The binder covered a patch on a Tubby C-terminal domain-containing protein from Bacillales, where hydrophobic side chains from strands, loops and a helix lay among charged residues and exposed backbone groups. The binder itself was a helical miniprotein of 72 residues. All structures and binding effects described here were predicted, and none of the designs was made or tested in the laboratory.

Target sequence: MQKYTYSPPKVKDSTKLIDVIDEQGNVKCKFKRTYKNLLVRLINYWRSFDWYAQIDVYSNDGELVYQCKKTTKWVGHPYYQVFNCKTNEVFRVTYKTWQKIVPEFLITSQSNEFTMKKEVMDWVRFYHQGKEVARWKMKTTEWFKTYLEIEEGCPIQDPEFFICLFQCIFYVGD

Starting binder sequence: DEIKLSAKLLKIYYRQSRFFAIDYMGELYLQNPDLLDEVLEYLKENRDDESLIDFVEKYKDEVKRIVDRQNQ

The two are predicted to dock like this:
């Protein structure tokens, strides 16, 4: 099992680069919120909701390795895409069950299908073939300290995938 | 005082993500069954963020039901 922790920015609009820490205390990767351009950032600020959201994850060498982008539709629910920047694999993330408190998502690519669910006061849980293979939680009692755990049997072993996915959807929010 | 601090924290979480606000509402209710309602009244009396007040009014009962079910 892989375990990671980080302390995200307390201001959701922040573009500060955040270190993701492994069990040995070493930086595994770094991520930040990114805006397409200054105009998009200003519109997002003025509309008082997250019309645009993008999380970029970098290797320690500064190489962009994963991105998650939110697309807000005029009608219907937003969807998200996760990009593996090395392989060009794209994961589409859509609401499977839209509930304002306990949403469920479907994640699909050419090679894989996953689901994930948020419960009240509980981990976000990520499933493959009905089995929990990863989980993510921001602990309110620890001042936003955030935890990621990936099972050895998970088809995706890249923490960078999970960081951009969970951060974009649940930390930035809908 | 406890109510004032809880209202401040709820506002911080609400500004960050609705999911964190929902989680904190659950924690307040679990800690003390009256606390979430007292925090709501405090926000109303101080004419705080109207968006937050509407959010809490809309979801507090469902949060309470979910927390009650989890603790059966």
């Amino acid at each position: 099992m892989q375990k990671y922790t980080y302390s995200p920015p307390k201001v959701k609009d922040s573009t500060k680069l955040i270190d993701v820490i492994d069990e040995q205390g070493n930086v595994k990767c770094k991520f930040k919120r990114t805006y397409k351009n200054l105009l998009v950032r200003l519109i997002n600020y003025w509309r008082s909701f997250d019309w645009y959201a993008q999380i970029d994850v970098y290797s320690n060498d500064g190489e962009l390795v994963y991105q998650c982008k939110k697309t807000t539709k005029w009608v219907g629910h937003p969807y998200y895409q996760v990009f593996n920047c090395k392989t060009n694999e794209v994961f589409r993330v859509t609401y499977k069950t839209w509930q304002k408190i306990v949403p469920e998502f479907l994640i699909t690519s050419q090679s894989n299908e996953f689901t994930m669910k948020k419960e009240v006061m509980d981990w976000v849980r990520f499933y493959h073939q009905g089995k929990e293979v990863a989980r993510w939680k921001m602990k309110t009692t620890e001042w936003f300290k955030t935890y990621l755990e990936i099972e050895e049997g998970c088809p995706i072993q890249d923490p960078e995938f999970f960081i951009c996915l969970f951060q974009c959807i649940f930390y930035v929010g809908d | 005082d406890e109510i004032k601090l809880s209202a401040k924290l709820l506002k911080i979480y609400y500004r960050q993500s609705r999911f964190f606000a929902i989680d904190y509402m659950g924690e307040l209710y679990l800690q003390n069954p009256d606390l979430l309602d007292e925090v709501l009244e405090y926000l109303k009396e101080n004419r705080d963020d109207e968006s937050l007040i509407d959010f809490v009014e809309k979801y507090k009962d469902e949060v309470k039901r979910i927390v009650d079910r989890q603790n059966q």

At the start, the binder's first helix lay against the target's Thr140, Trp143 and Phe144. Its second helix ran past the target's Phe170, Tyr171, Met138 and Met121, and its fourth met the target's Lys100, Ile101 and Val120. Each step edited the current lead, the best binder so far, and was compared with it. Below, Lys10, Lys12 and all residues numbered 100 or higher belong to the target, and the rest to the binder.

## Step 1: Phe19→His

Phe19→His, in the second helix, outperformed the starting design in silico and was carried forward. Phenylalanine had packed against the target's Pro103, Lys118 and Phe170; histidine kept Pro103 and Phe170 but left Lys118. A smaller, more polar ring may have suited this partly charged spot, though the contacts alone did not explain the gain.

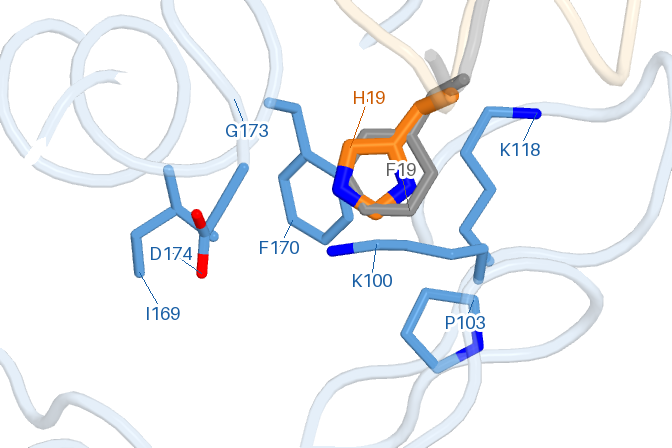
Phe19→His near the target's Pro103, Lys118 and Phe170, with the old side chain in gray, the new one in orange and target residues in blue. Dashes in these pictures mark polar contacts in a single prediction; the text follows the consensus of the predictions, so the two can differ.

## Step 2: Glu27→Arg and Glu62→Ala

Together, Glu27→Arg and Glu62→Ala underperformed in silico and were dropped. Arginine reproduced glutamate's packing on the target's Met121 and its hydrogen bond to Thr140, but Ala62, in the fourth helix, scarcely reached Ile101, where glutamate had rested. The binder's Tyr13 also lost its hydrogen bond to the Thr140 backbone. Either edit could have been responsible.

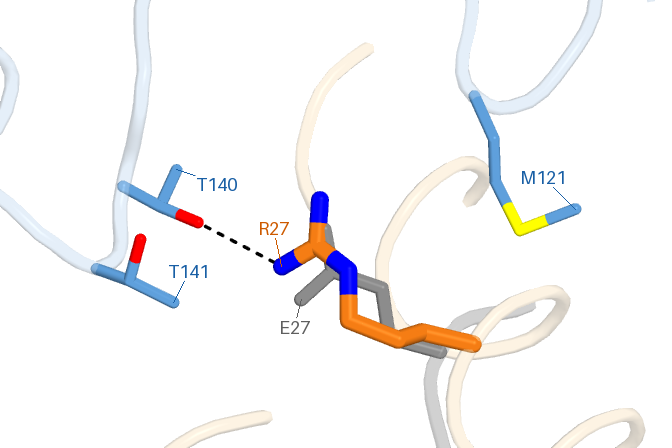
Glu27→Arg beside the target's Met121, Thr140 and Thr141.

## Step 3: Phe20→Leu and Leu30→Asn

The design with Phe20→Leu and Leu30→Asn outperformed the current lead in silico and replaced it. Phe20 had touched the target's Trp136, Met138 and Tyr171. Leucine gave up Trp136 but added Thr140 and Phe144, while the binder's Ile12 and Tyr13 settled against Trp143. Position 30 had no lasting target contact either way, so a better fit at position 20 was a plausible, though unisolated, cause.

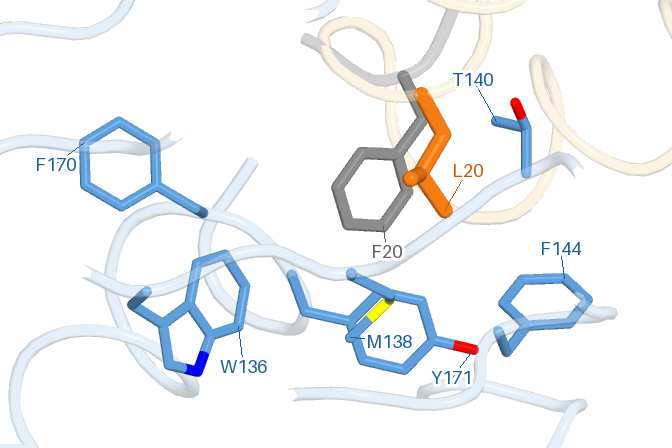
Phe20→Leu among the target's Trp136, Met138, Thr140, Phe144 and Tyr171.

## Step 4: Ile12→Arg and Arg69→Leu

Combining Ile12→Arg with Arg69→Leu gave a design that underperformed by a wide margin in silico and was discarded. Ile12 had packed on the target's Trp143, whereas arginine only grazed Lys10, Trp143 and Phe144. Neither residue at position 69 steadily touched the target. Losing a hydrophobic contact and placing positive charge near a lysine seemed the likelier problem.

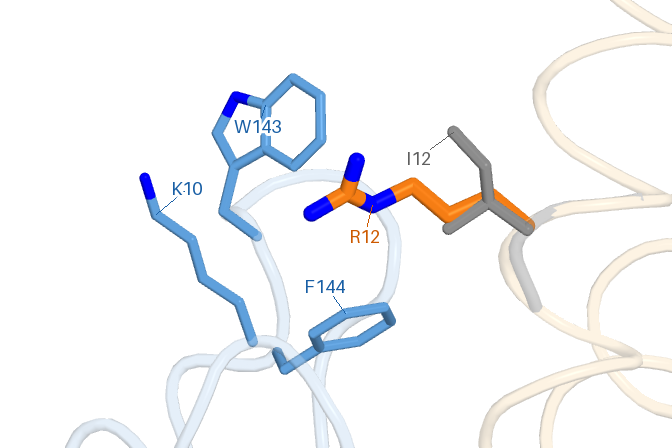
Ile12→Arg near the target's Lys10, Trp143 and Phe144.

## Step 5: Tyr13→Leu and Glu27→Ser

Tyr13→Leu with Glu27→Ser underperformed heavily in silico, and neither was kept. Tyrosine had hydrogen-bonded to the target's Thr140 backbone while packing on Thr140, Trp143 and Phe144. Leucine, with no side-chain donor, lost that bond and also the Trp143 contact. The short Ser27 hardly reached Met121, whereas glutamate in the current lead lay against Met121 and Thr141. Both losses may have mattered.

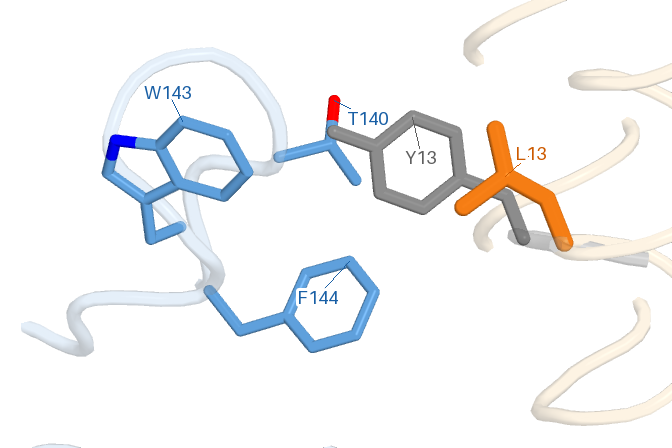
Tyr13→Leu against the target's Thr140, Trp143 and Phe144.

## Step 6: Arg18→Ile and Arg69→Ala

In silico, Arg18→Ile plus Arg69→Ala underperformed, leaving the current lead in place. Arg18, at the start of the second helix, had sat near the like-charged Lys12 of the target and bonded to Asp174 through its backbone. Isoleucine removed that charge and packed on Lys100 and Asp174, but the backbone bonds from binder positions 18 and 19 to Asp174 disappeared, perhaps outweighing any relief. Position 69 again made no steady contact.

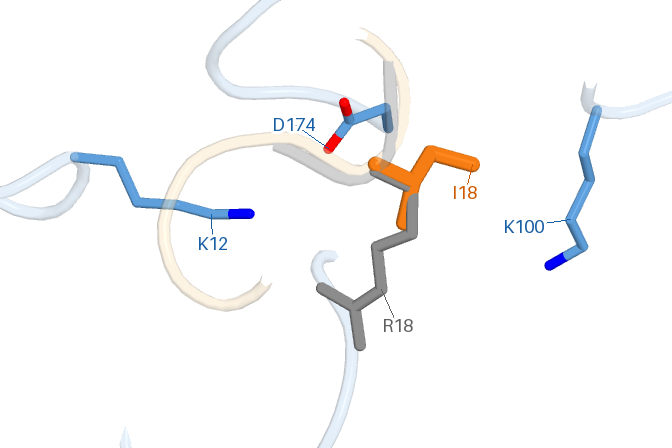
Arg18→Ile near the target's Lys12, Lys100 and Asp174.

## Step 7: Leu20→Ile

Leu20→Ile underperformed in silico and was set aside. Both isomers packed on the target's Met138, Thr140, Phe144 and Tyr171, although the binder's Tyr24 slipped off Thr140. The contacts explained little here. Isoleucine branches closer to the backbone, which may have fitted the site or the helix less well.

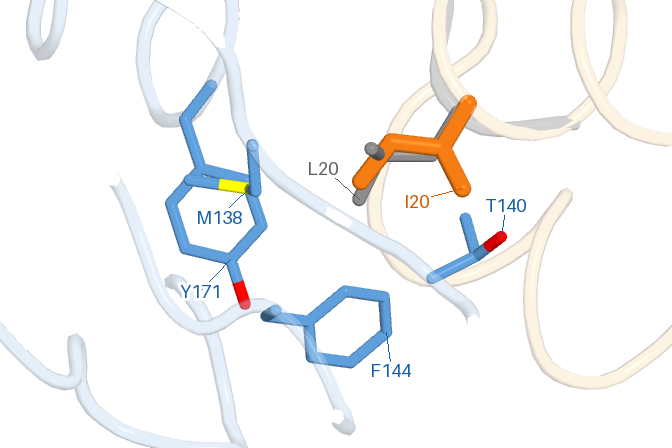
Leu20→Ile among the target's Met138, Thr140, Phe144 and Tyr171.

## Step 8: Arg18→Ser and His19→Leu

With Arg18→Ser and His19→Leu, the design roughly matched the current lead in silico and was not adopted. Serine removed the positive charge near the target's Lys12, kept the backbone bond to Asp174 and added hydrogen bonds to Lys100 and Asp174. Leu19 preserved the packing on Pro103, Phe170 and Asp174 but lost the side-chain bond histidine had formed with Asp174. The binder's Ser17 also let go of the Phe170 backbone, so gains and losses may have cancelled.

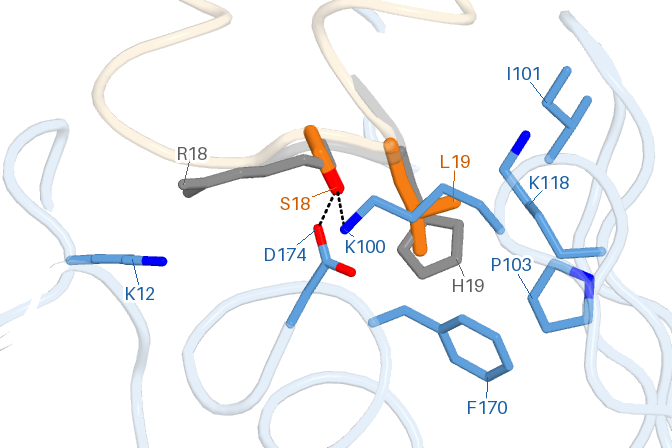
Arg18→Ser and His19→Leu near the target's Lys100, Pro103, Phe170 and Asp174.

## Step 9: Gln16→Glu and Leu20→His

Gln16→Glu paired with Leu20→His underperformed sharply in silico and was rejected. Gln16, in the first helix, had hydrogen-bonded to the backbone of the target's Lys10 and Lys12 and packed on Lys10, Phe144 and Tyr171. Glutamate, which lacks the amide donor, only brushed these residues. His20 kept Met138 and Tyr171 but lost Thr140 and Phe144. Both edits brought more polarity to a hydrophobic surface, a possible shared cost.

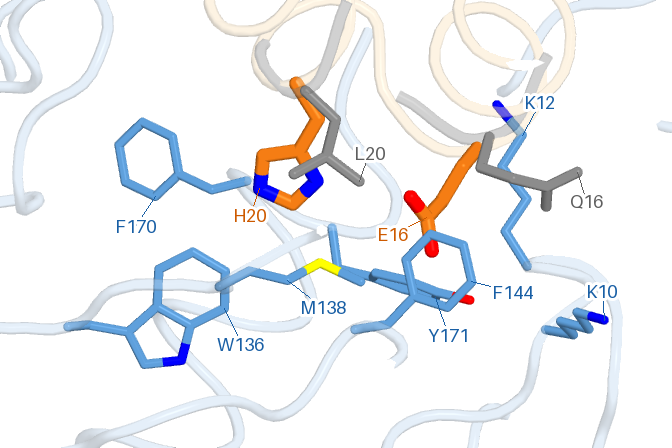
Gln16→Glu and Leu20→His near the target's Lys10, Lys12, Met138, Phe144 and Tyr171.

## Step 10: Leu20→Val

The single edit Leu20→Val greatly underperformed in silico, so leucine stayed. Valine still touched the target's Thr140 and Phe144 but no longer reached Met138 or Tyr171, and the binder's Tyr13 came away from Trp143. One carbon shorter and branched near the backbone, it probably left the site underfilled.

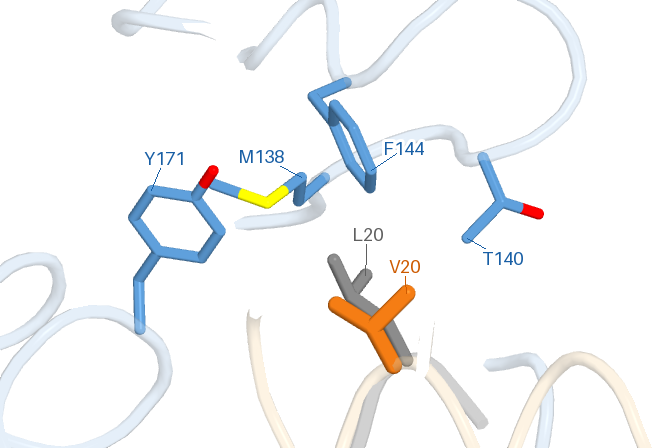
Leu20→Val among the target's Met138, Thr140, Phe144 and Tyr171.

## Step 11: Leu20→Thr

Leu20→Thr underperformed the current lead severely in silico and was not retained. Threonine held on to the target's Met138 and Phe144 but lost Thr140 and Tyr171, and the binder's Ser17 and Arg18 lost hydrogen bonds to Asp174. Like valine, it was presumably too short, and its hydroxyl offered little to a largely nonpolar site.

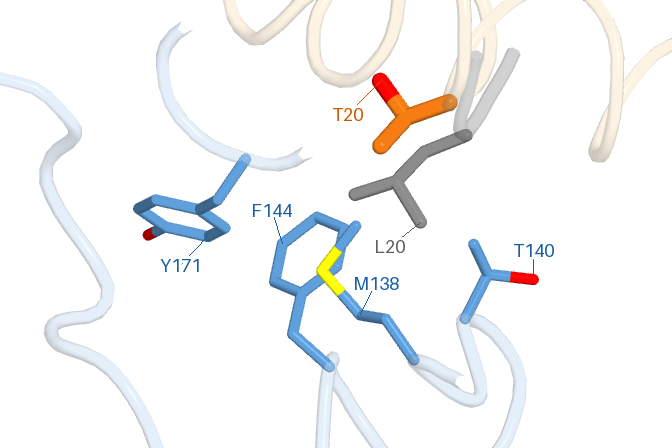
Leu20→Thr among the target's Met138, Thr140, Phe144 and Tyr171.

## Step 12: Glu27→His and Val63→Met

The pair Glu27→His and Val63→Met underperformed in silico and went no further. Histidine made only glancing contact with the target's Met121 and Thr141, where glutamate had packed. Met63, like valine before it, stayed at the fringe of Ile101 and Val120. The binder's Ile66 and Val67 gained packing nearby, but apparently too little to compensate.

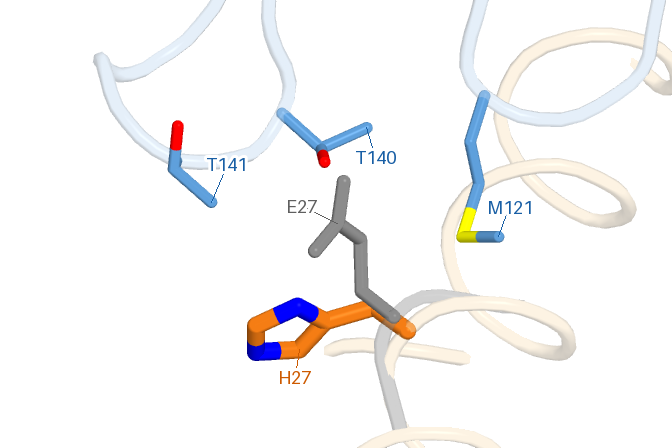
Glu27→His beside the target's Met121, Thr140 and Thr141.

## Step 13: Tyr24→Gln and Ile66→Tyr

Introducing Tyr24→Gln and Ile66→Tyr produced a design that underperformed in silico, and both were abandoned. Ile66 had packed on the target's Val120; tyrosine extended this to Ile101, Val102 and Glu119 and hydrogen-bonded to Glu119. However, Gln24 largely lost the Thr140 contact, and the binder's Tyr13 left Trp143. A broader footprint in one place did not guarantee a better design overall.

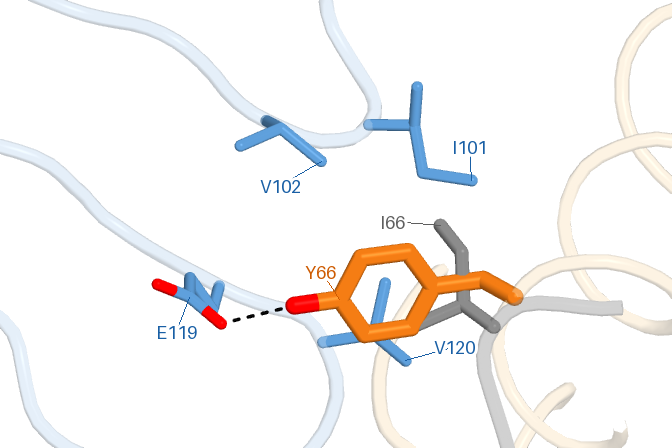
Ile66→Tyr against the target's Ile101, Val102, Glu119 and Val120.

## Step 14: Tyr13→Arg and Glu27→Asp

Tyr13→Arg and Glu27→Asp together underperformed badly in silico, and the current lead stood. Arginine kept the packing and backbone hydrogen bond at the target's Thr140 but lost Trp143 and Phe144. Aspartate preserved glutamate's charge yet scarcely reached Met121 or Thr141. As in step 5, the aromatic ring at 13, the reach at 27, or both seemed to matter.

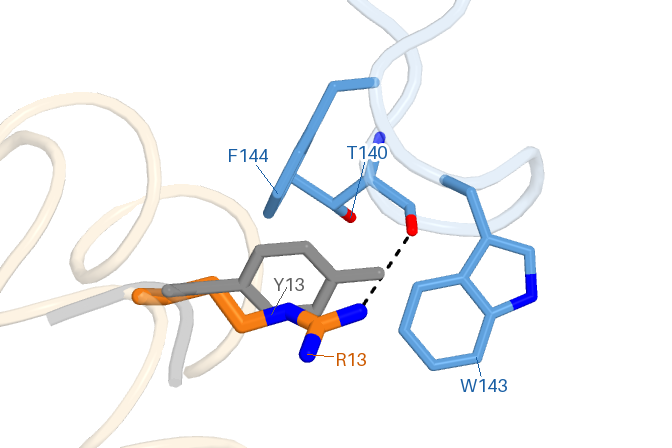
Tyr13→Arg against the target's Thr140, Trp143 and Phe144.

## Step 15: Gln16→Val

Gln16→Val performed about on a par with the current lead in silico, and glutamine was retained. Valine lost the side-chain hydrogen bonds to the backbone of the target's Lys10 and Lys12, but still packed on Phe144 and Tyr171 and bonded to Lys12 through its own backbone. This suggested that covering the aromatic residues could suffice without glutamine's amide.

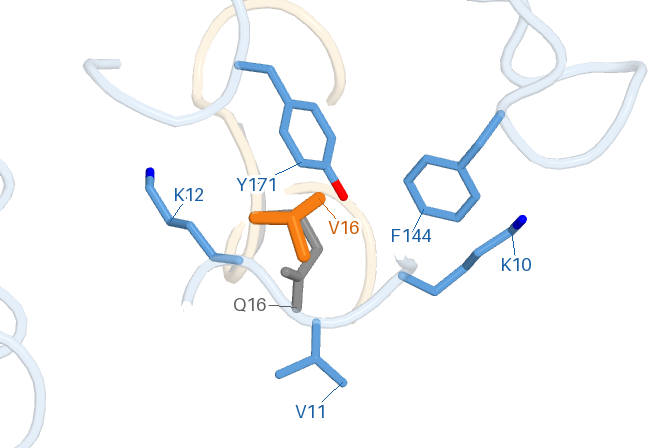
Gln16→Val near the target's Lys10, Lys12, Phe144 and Tyr171.

## Step 16: Arg18→Ser and Ile22→Phe

Arg18→Ser combined with Ile22→Phe outperformed in silico and became the current lead. Serine removed the like charge near the target's Lys12 and bonded to Asp174 through both side chain and backbone. In the second helix, Phe22 kept isoleucine's contact with Ile101 and traded Val120 for Lys100, while the binder's Ile66 gained Ile101. Charge relief and fuller packing may both have helped, but neither edit was tried alone.

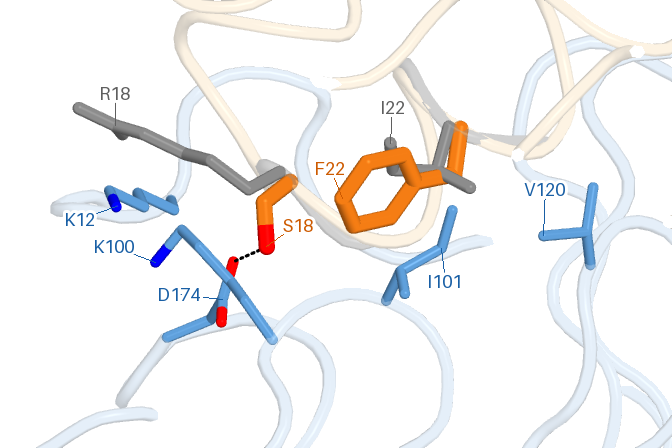
Arg18→Ser and Ile22→Phe near the target's Lys12, Lys100, Ile101, Val120 and Asp174.

## Step 17: Tyr59→Arg

Tyr59→Arg, in the fourth helix, underperformed by a large margin in silico and was discarded. Tyrosine had packed on the target's Lys100 and Ile101, whereas arginine kept only Ile101. An aromatic ring can lie along a lysine's hydrocarbon stem, while a second positive charge is likely to be repelled.

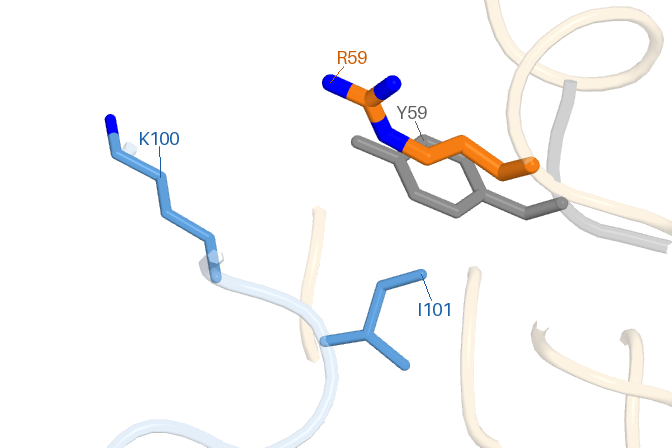
Tyr59→Arg beside the target's Lys100 and Ile101.

## The final design

The best design came from step 16 and carried Arg18→Ser, Phe19→His, Phe20→Leu, Ile22→Phe and Leu30→Asn. It far outperformed the starting binder in silico, and its interface was predicted with confidence.

Final binder sequence: DEIKLSAKLLKIYYRQSSHLAFDYMGELYNQNPDLLDEVLEYLKENRDDESLIDFVEKYKDEVKRIVDRQNQ

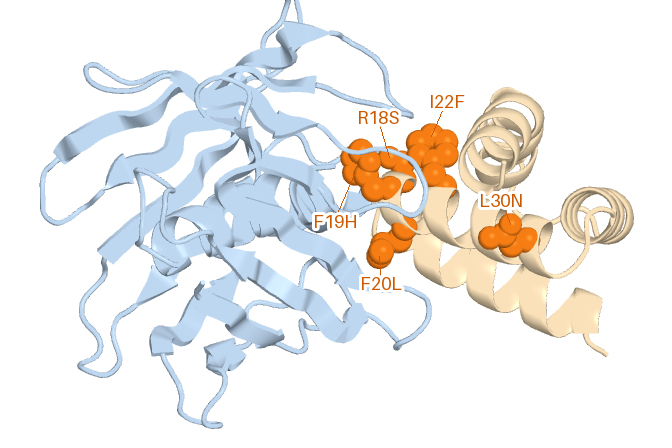
The whole final complex, with the target in pale blue, the binder in pale orange and side chains that differ from the start as orange spheres.

## What the predictions favored

The predictions favored leucine at binder position 20, spanning the target's Met138, Thr140, Phe144 and Tyr171; shorter side chains and even isoleucine did worse. Beside it, the best design kept hydrophobic Ile12 on Trp143 and Tyr13, which combined aromatic packing with a bond to the Thr140 backbone. Position 16 accepted glutamine or valine against Phe144 and Tyr171.

Near the target's Asp174, the favored combination was a small polar serine at 18 and histidine at 19. Aromatic Phe22 and Tyr59 covered Lys100 and Ile101, while Tyr24 rested on Thr140 and the long Glu27 reached Met121 and Thr141. The binder's Asp23 salt bridge to Lys118, and the bonds from Ser17, Asp23 and Gln70 to the target's backbone, were present at both start and finish, though these residues were never edited.

The predictions argued against positive charge beside the target's lysines, most clearly at binder position 59. They also disfavored designs that gave up the ring at 13, shortened residue 27 or made position 20 polar, although much of that evidence came from paired edits.